An OmpR/PhoB-type domain-containing protein from Streptomycetaceae poses a mixed chemical problem. The site spans helices and a glycine-rich loop, with aromatic rings lying among acidic and basic side chains, so a binder must cover greasy surface without leaving buried charges unpaired. Here the binder is a nanobody. Every structure and outcome below is a computed prediction, and none is a measurement.

Target: MLVFGDLEVDTDGMEVRRAGEQVALTPTEMRLLLEFSSAPGTVLSRDKLLERVWDYGWGGDTRVVDVHVQRLRTKIGQDRIETVRGFGYKLRG

Starting nanobody: QLQLVESGGGLVQAGGSMRLSCAASRNITDDVMGWHRQAPGKQRELVAKIIEIFPTFADSVKGRFTISRDNTKNTVYLQMNSLKVEDTAVYYCAAFEPLGGEYYWGQGTQVTVSS

Predicted starting complex, target first:
């Protein structure tokens, strides 16, 4: 069980709760959250997220990262994932 | 468990067009779908990949190929235009499941471009 404020991430059970309420994530949203949760407080670049979540090492269109980060923010809290301008995103502890 | 079956390959003259289809055995909405190809004596190479609505292409096919998906039919398409002899290869449908980190492959369909 990983805990980030009111967010609880059960990596064994593949369940997520926000303030005690279960949050339904798509498989891709879950994978993205797990990536952030494995390195809390670390800035992950869009290219790194694209490669790690979607197995995409070409430097392709990173707009899919931004779309999924916003979808995830909507479900787990807008302030939970911080944009680090010019560098990427990070999960706040 | 995901089974992928390609169809639509065959013989086509250079400059012609061909559309490949890939039928999946389950819903593929959350999968990263793509097409790879392998010419005789060469390594398999990525041709096109689509993440939701965001396609990406190998440089050698940009502007000539398009990729699309119909998630209601669990099907991915590769539209190939302005075909060249060097596009001759076995084309494989591939799926990558982000959560599990697993790849699934079809058995391939032959595309032969004659001059």
């Amino acid at each position: 069980m990983l805990v980030f404020g009111d967010l609880e991430v059960d990596t064994d059970g593949m369940e997520v709760r926000r303030a005690g309420e279960q949050v339904a994530l798509t498989p891709t949203e879950m994978r993205l959250l797990l990536e952030f949760s494995s390195a809390p407080g670390t800035v992950l670049s869009r290219d790194k997220l694209l490669e790690r979540v979607w197995d995409y090492g070409w430097g392709g269109d990173t707009r899919v990262v931004d779309v999924h980060v916003q979808r995830l923010r909507t479900k787990i809290g807008q302030d939970r994932i911080e944009t680090v301008r010019g560098f990427g995103y990070k999960l706040r502890g | 468990q995901l089974q992928l079956v390609e169809s639509g390959g065959g013989l086509v003259q250079a400059g012609g067009s061909m559309r490949l289809s890939c039928a999946a055995s389950r819903n593929i909405t959350d999968d990263v779908m793509g097409w790879h190809r392998q010419a005789p004596g060469k390594q398999r190479e990525l041709v096109a990949k689509i993440i939701e609505i965001f396609p990406t292409f190998a440089d050698s096919v940009k502007g000539r190929f398009t990729i699309s998906r119909d998630n209601t039919k669990n099907t991915v398409y590769l539209q190939m235009n302005s075909l060249k002899v060097e596009d001759t290869a076995v084309y494989y449908c591939a799926a990558f499941e982000p959560l599990g980190g697993e790849y699934y492959w079809g058995q391939g369909t032959q595309v032969t471009v004659s001059s």

Numbering runs sequentially along each chain, not by an antibody scheme, and residues belong to the nanobody unless marked as the target's. The starting nanobody is the best design so far until a variant outranks it.

D30I+L99E, which alters CDR1 and CDR3, ranks lower. D30 hydrogen-bonds to target T28, while L99 rests against target M14, P27, M30 and R31. Neither replacement can be placed reliably. Losing hydrogen bonds and putting a charge on a largely nonpolar patch could both be costly, but the pair cannot be separated.

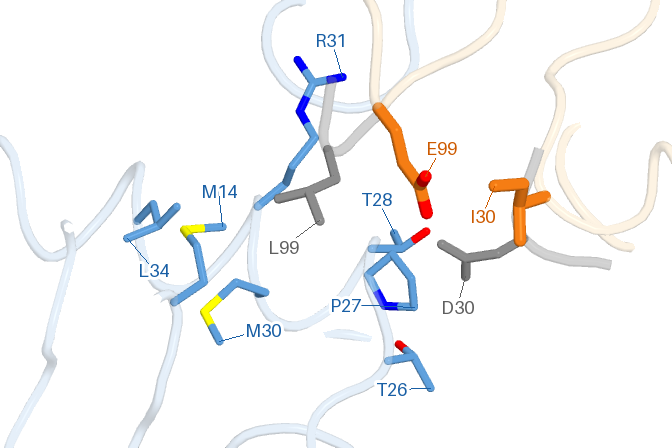
D30I+L99E near target M14, P27, T28 and M30, with old side chains gray, new ones orange and target residues blue. In every panel, a dashed line is a polar contact in that particular model; the text goes by what most predictions agree on, which may be fewer bonds.

E52D, in CDR2, ranks about the same and is not kept. The shorter acid gives up glutamate's hydrogen bond and packing with target H68 but still forms a salt bridge with target R71, suggesting that the charge pair matters more.

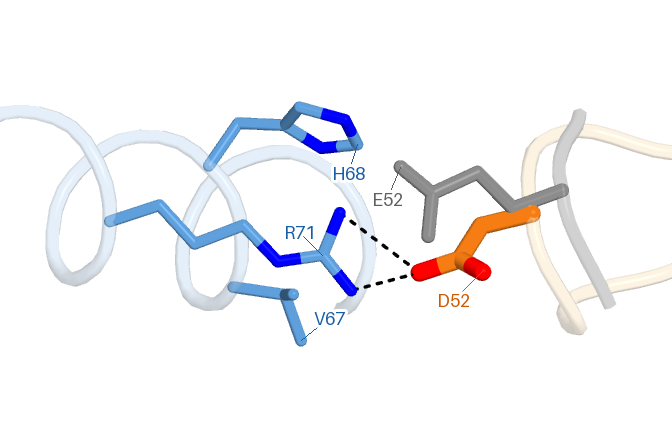
E52D beside target V67, H68 and R71.

With I51W, also in CDR2, the design ranks far lower. Isoleucine fits against target W54 and V64, whereas tryptophan's position is uncertain. Its broad double ring may be the wrong shape for this space.

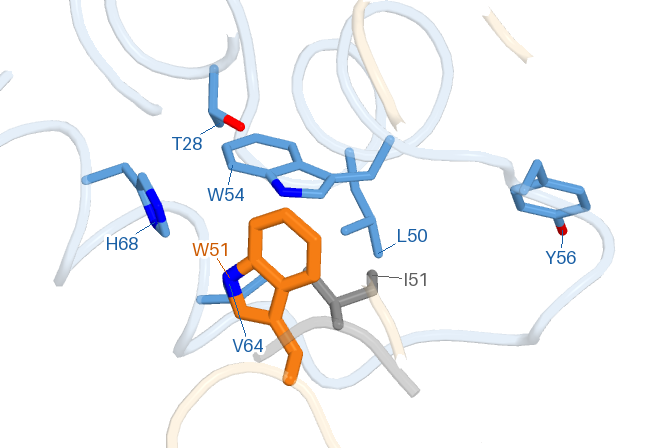
I51W among target T28, W54, V64 and H68.

G101R, in CDR3, ranks far higher and is carried forward. Glycine has no consistent contact, but arginine lies along target R31, hydrogen-bonds to the backbone of target R52 and pairs with target D55. The backbones of P98 and L99 also gain hydrogen bonds to target R31, so arginine may help seat the whole loop.

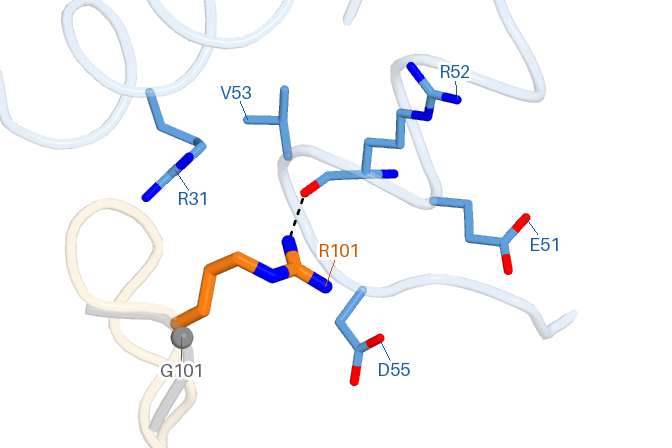
G101R with target R31, R52 and D55.

Changing that arginine through R101F ranks far lower. The ring touches target R31 and D55 but cannot reproduce arginine's polar interactions, and P98 and L99 lose their backbone bonds to target R31. Filling the space is apparently not enough.

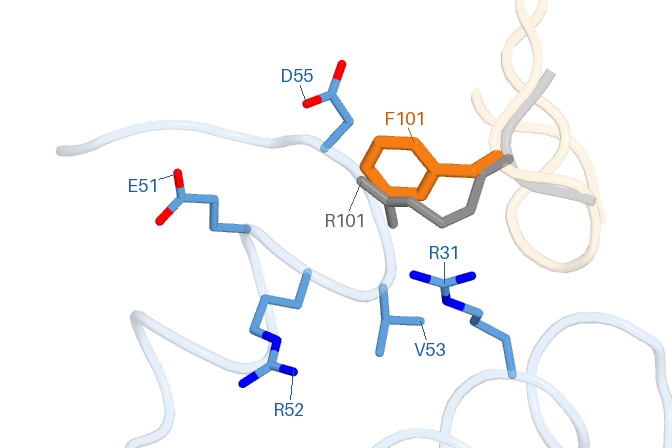
R101F beside target R31, R52 and D55.

F54N, in CDR2, leaves the ranking about level, and phenylalanine stays. Its packing against target R63 and V64 seems dispensable, since asparagine finds no regular partner. The salt bridge from R101 to target D55 also disappears, hinting that arginine's value lies in its other interactions.

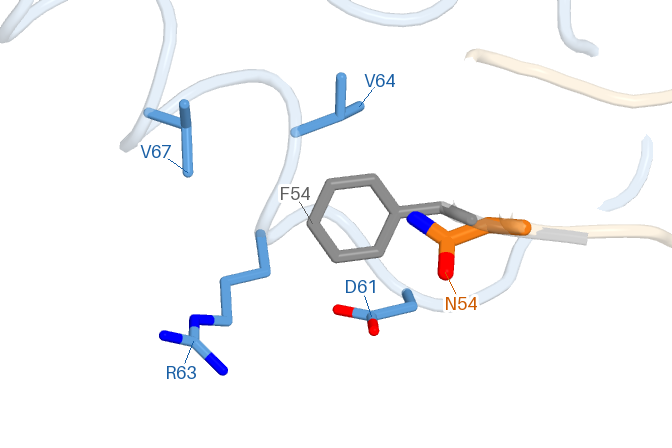
F54N near target R63, V64 and V67.

The CDR3 substitution F96V ranks lower. Phenylalanine covers target W54 and D55, while the smaller valine meets target Y56 instead. Although some contacts appear elsewhere, E52 loses its hydrogen bond to target H68, and P98 and L99 lose theirs to target R31. The ring may help hold CDR3 in position.

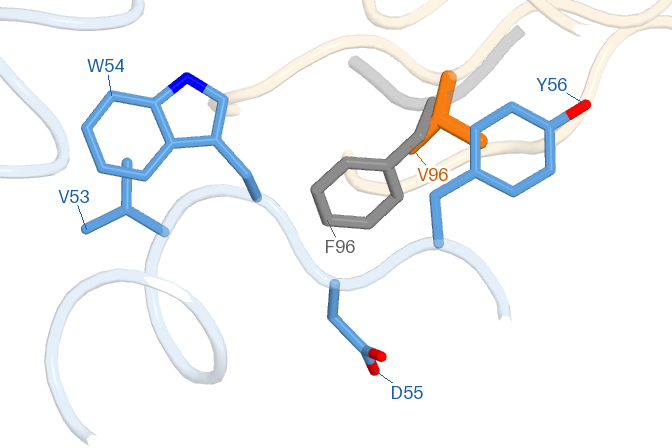
F96V with target W54, D55 and Y56.

I51Y+T56Y ranks higher, and both CDR2 substitutions join R101 in the best design so far. Y51 retains isoleucine's packing partners and reaches target T28 and H68 with hydrogen bonds. A narrower ring tipped with a hydroxyl may suit this spot where tryptophan does not. Nanobody Y56 lies against target Y56, G57 and G60, giving up threonine's hydrogen bond to target Y56 and contact with target W58. Meanwhile, K49 replaces R101 as the salt-bridge partner of target D55. This variant alone cannot divide the credit between the tyrosines.

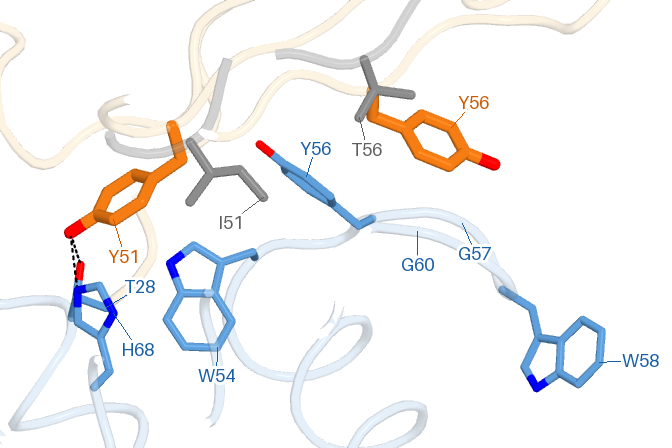
I51Y+T56Y among target T28, W54, Y56, G57 and H68.

E52Y ranks lower than this updated design. Tyrosine only grazes target R71, where glutamate makes a salt bridge. Together with the tolerance for aspartate, this points to a preference for negative charge.

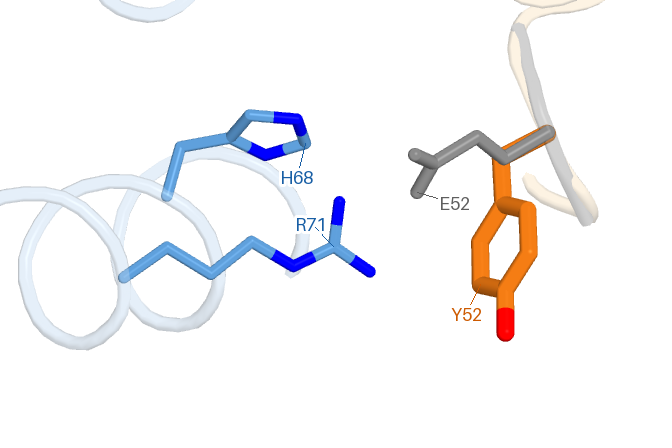
E52Y beside target H68 and R71.

The variant carrying K49L, in CDR2, ranks lower. Leucine still touches target Y56 but cannot supply lysine's salt bridge to target D55 or its hydrogen bond to that residue's backbone. Nanobody Y51 and Y56 also lose packing against the target loop, suggesting that lysine helps organize its neighbors.

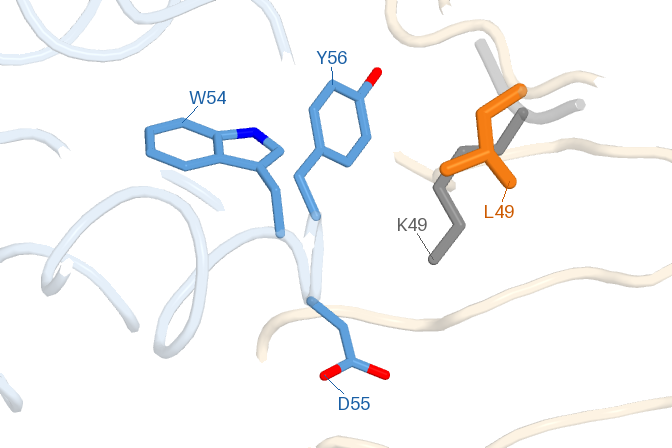
K49L near target W54, D55 and Y56.

Together, Y51M+R101L rank lower. Methionine preserves much of tyrosine's packing but not its hydrogen bonds to target T28 and H68. Leucine stays against target R31 but lets go of target R52. Each substitution removes polar interactions, and either could account for the decline.

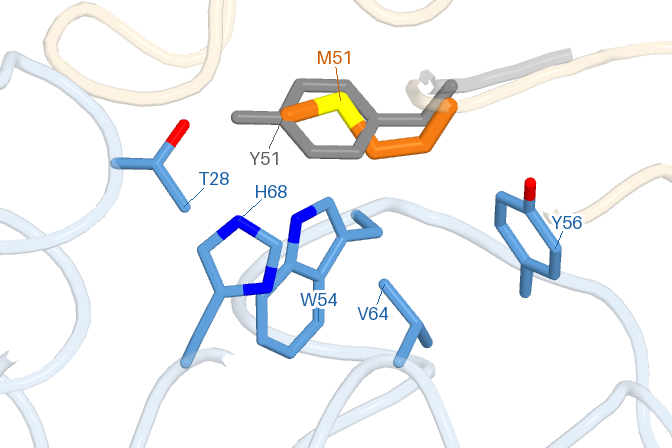
Y51M among target T28, W54, V64 and H68.

Restoring threonine with Y56T ranks lower. It keeps contact with target Y56 and hydrogen-bonds to the backbone of target G59, but no longer covers target G57 and G60. This isolates a contribution from nanobody Y56, perhaps because glycines leave the backbone open to a flat ring.

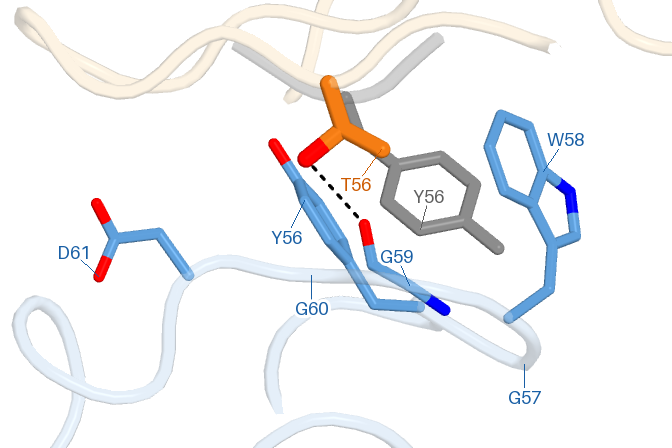
Y56T along target Y56, G57, G59 and G60.

F96L ranks lower. Leucine merely brushes target D55 and misses target W54, both of which phenylalanine covers, and P98 loses its backbone bond to target R31. As with valine, hydrophobicity seems insufficient without the ring's reach and flat face.

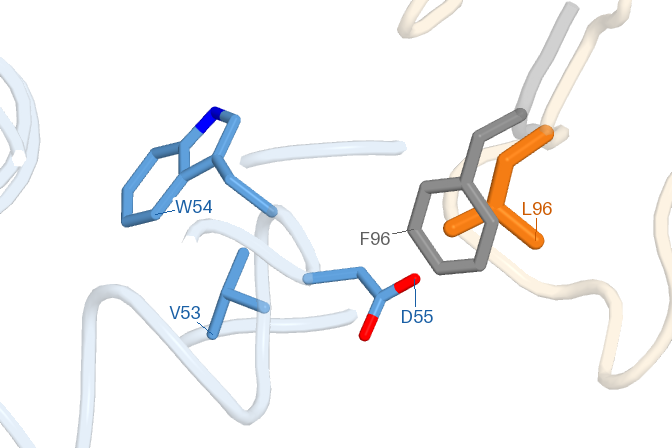
F96L beside target V53, W54 and D55.

For K49W+R101W, the ranking is far lower. W49 leans on target Y56 and W58, and W101 spreads across target R31, R52, V53 and D55. However, lysine's polar bonds to target D55 and arginine's hydrogen bond to the backbone of target R52 are gone. Added packing apparently fails to compensate, though each substitution's share is unknown.

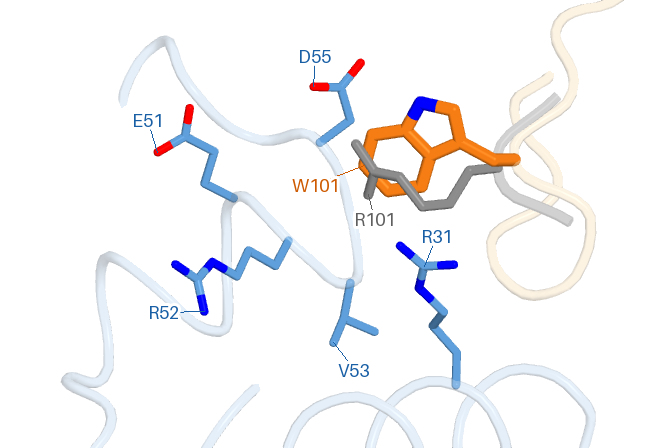
R101W with target R31, R52, V53 and D55.

F54I ranks about even with the best design so far and is set aside. Isoleucine leaves target R63 and V64, loses the backbone hydrogen bond to target Y56 and only skims target W58. K49 also shifts from target D55 toward target Y56 and W58. Like F54N, this suggests a permissive position.

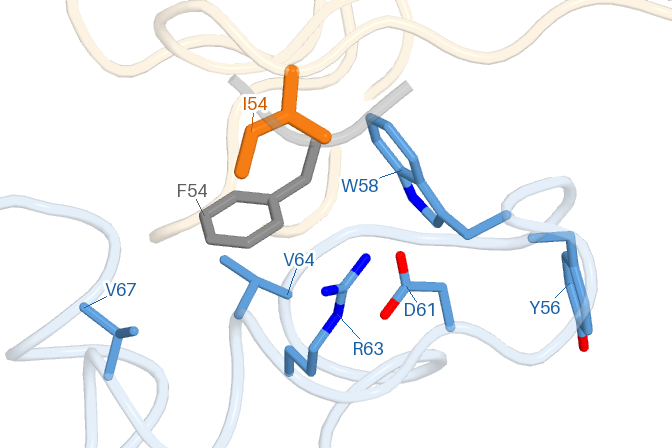
F54I near target Y56, W58, R63 and V64.

K49F ranks far lower. Like leucine, phenylalanine keeps contact with target Y56 while forfeiting the polar bonds to target D55. The contacts do not explain the larger penalty, although a rigid ring may be harder to accommodate.

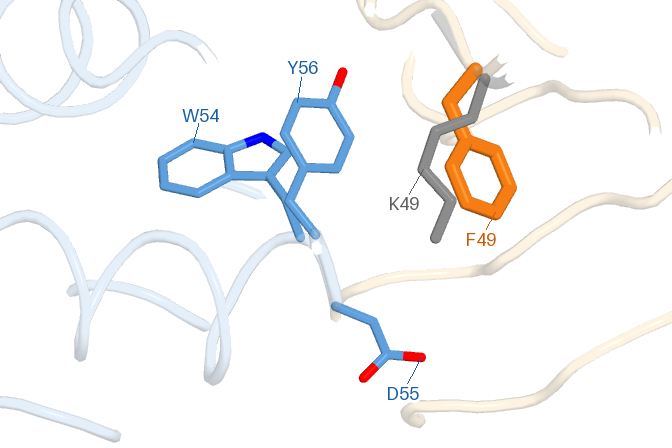
K49F beside target W54, D55 and Y56.

P55L, in CDR2, ranks higher and is kept. Neither side chain makes much contact: proline brushes target Y56, and leucine target W58. Around it, V32 and K49 move their packing from target Y56 to target W58, K49 hydrogen-bonds to the backbone of target Y56 instead of target D55, and framework L46 meets target G57. The benefit may be indirect, with release of proline's backbone constraint letting the loops settle differently.

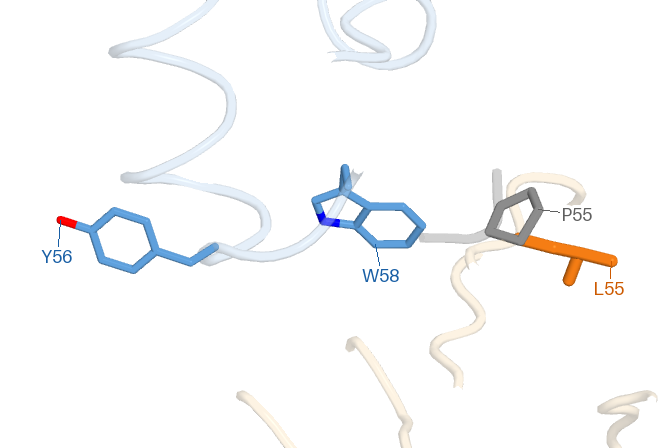
P55L near target Y56 and W58.

On this background, Y56N ranks lower. Tyrosine now lies along target G57, W58 and G59, whereas asparagine touches target Y56 and W58. V32 loses target W58 and L46 loses target G57, again suggesting that a small polar side chain cannot support this loop as the ring does.

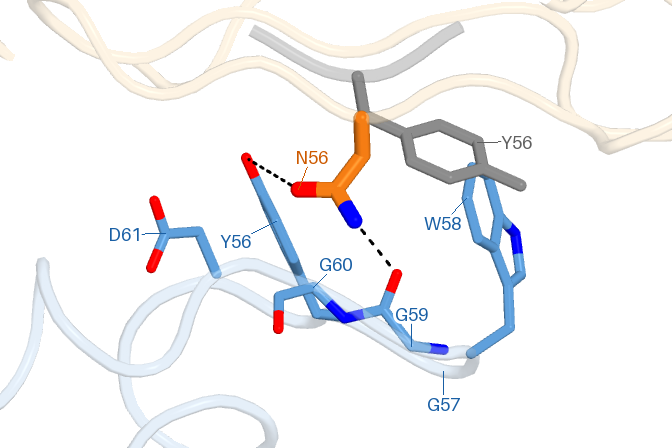
Y56N along target Y56, G57, W58 and G59.

Y51P ranks far lower. Tyrosine spans target T28, W54, W58, V64 and H68, while proline scarcely reaches target W54. D30 also loses its hold on target T28. Proline probably both empties a central space and distorts the backbone.

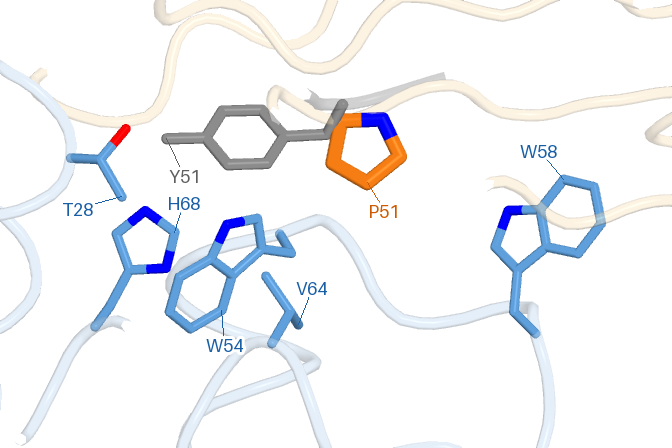
Y51P among target T28, W54, W58, V64 and H68.

The best design overall carries I51Y+P55L+T56Y+G101R. It ranks far higher than the start, and its interface is predicted with confidence.

Final nanobody: QLQLVESGGGLVQAGGSMRLSCAASRNITDDVMGWHRQAPGKQRELVAKIYEIFLYFADSVKGRFTISRDNTKNTVYLQMNSLKVEDTAVYYCAAFEPLGREYYWGQGTQVTVSS

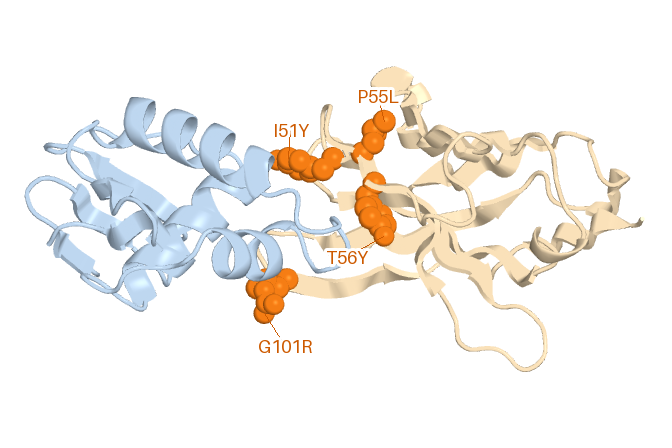
The whole final complex, with the target pale blue, the nanobody pale orange and the side chains that differ from the start as orange spheres.

Against this target, the predictions favor aromatic rings in specific places: Y51 reaching across target W54 to hydrogen-bond with target T28 and H68, nanobody Y56 along the glycine-rich loop, and F96 over target W54 and D55. Around them they favor charged side chains with polar partners: lysine at 49 for target D55, an acid at 52 for target R71, and arginine at 101 for the backbone of target R52. D30 and L99 cover the region around target P27, though they are tested only together. Position 54 tolerates the changes tried, and leucine is preferred to proline at 55.

The predictions disfavor smaller side chains at 56 and 96, tryptophan or proline at 51, and hydrophobic or aromatic replacements for the charges at 49, 52 and 101. Extra bulk is expected to improve binding here when it fits the surface and keeps the target's polar groups paired.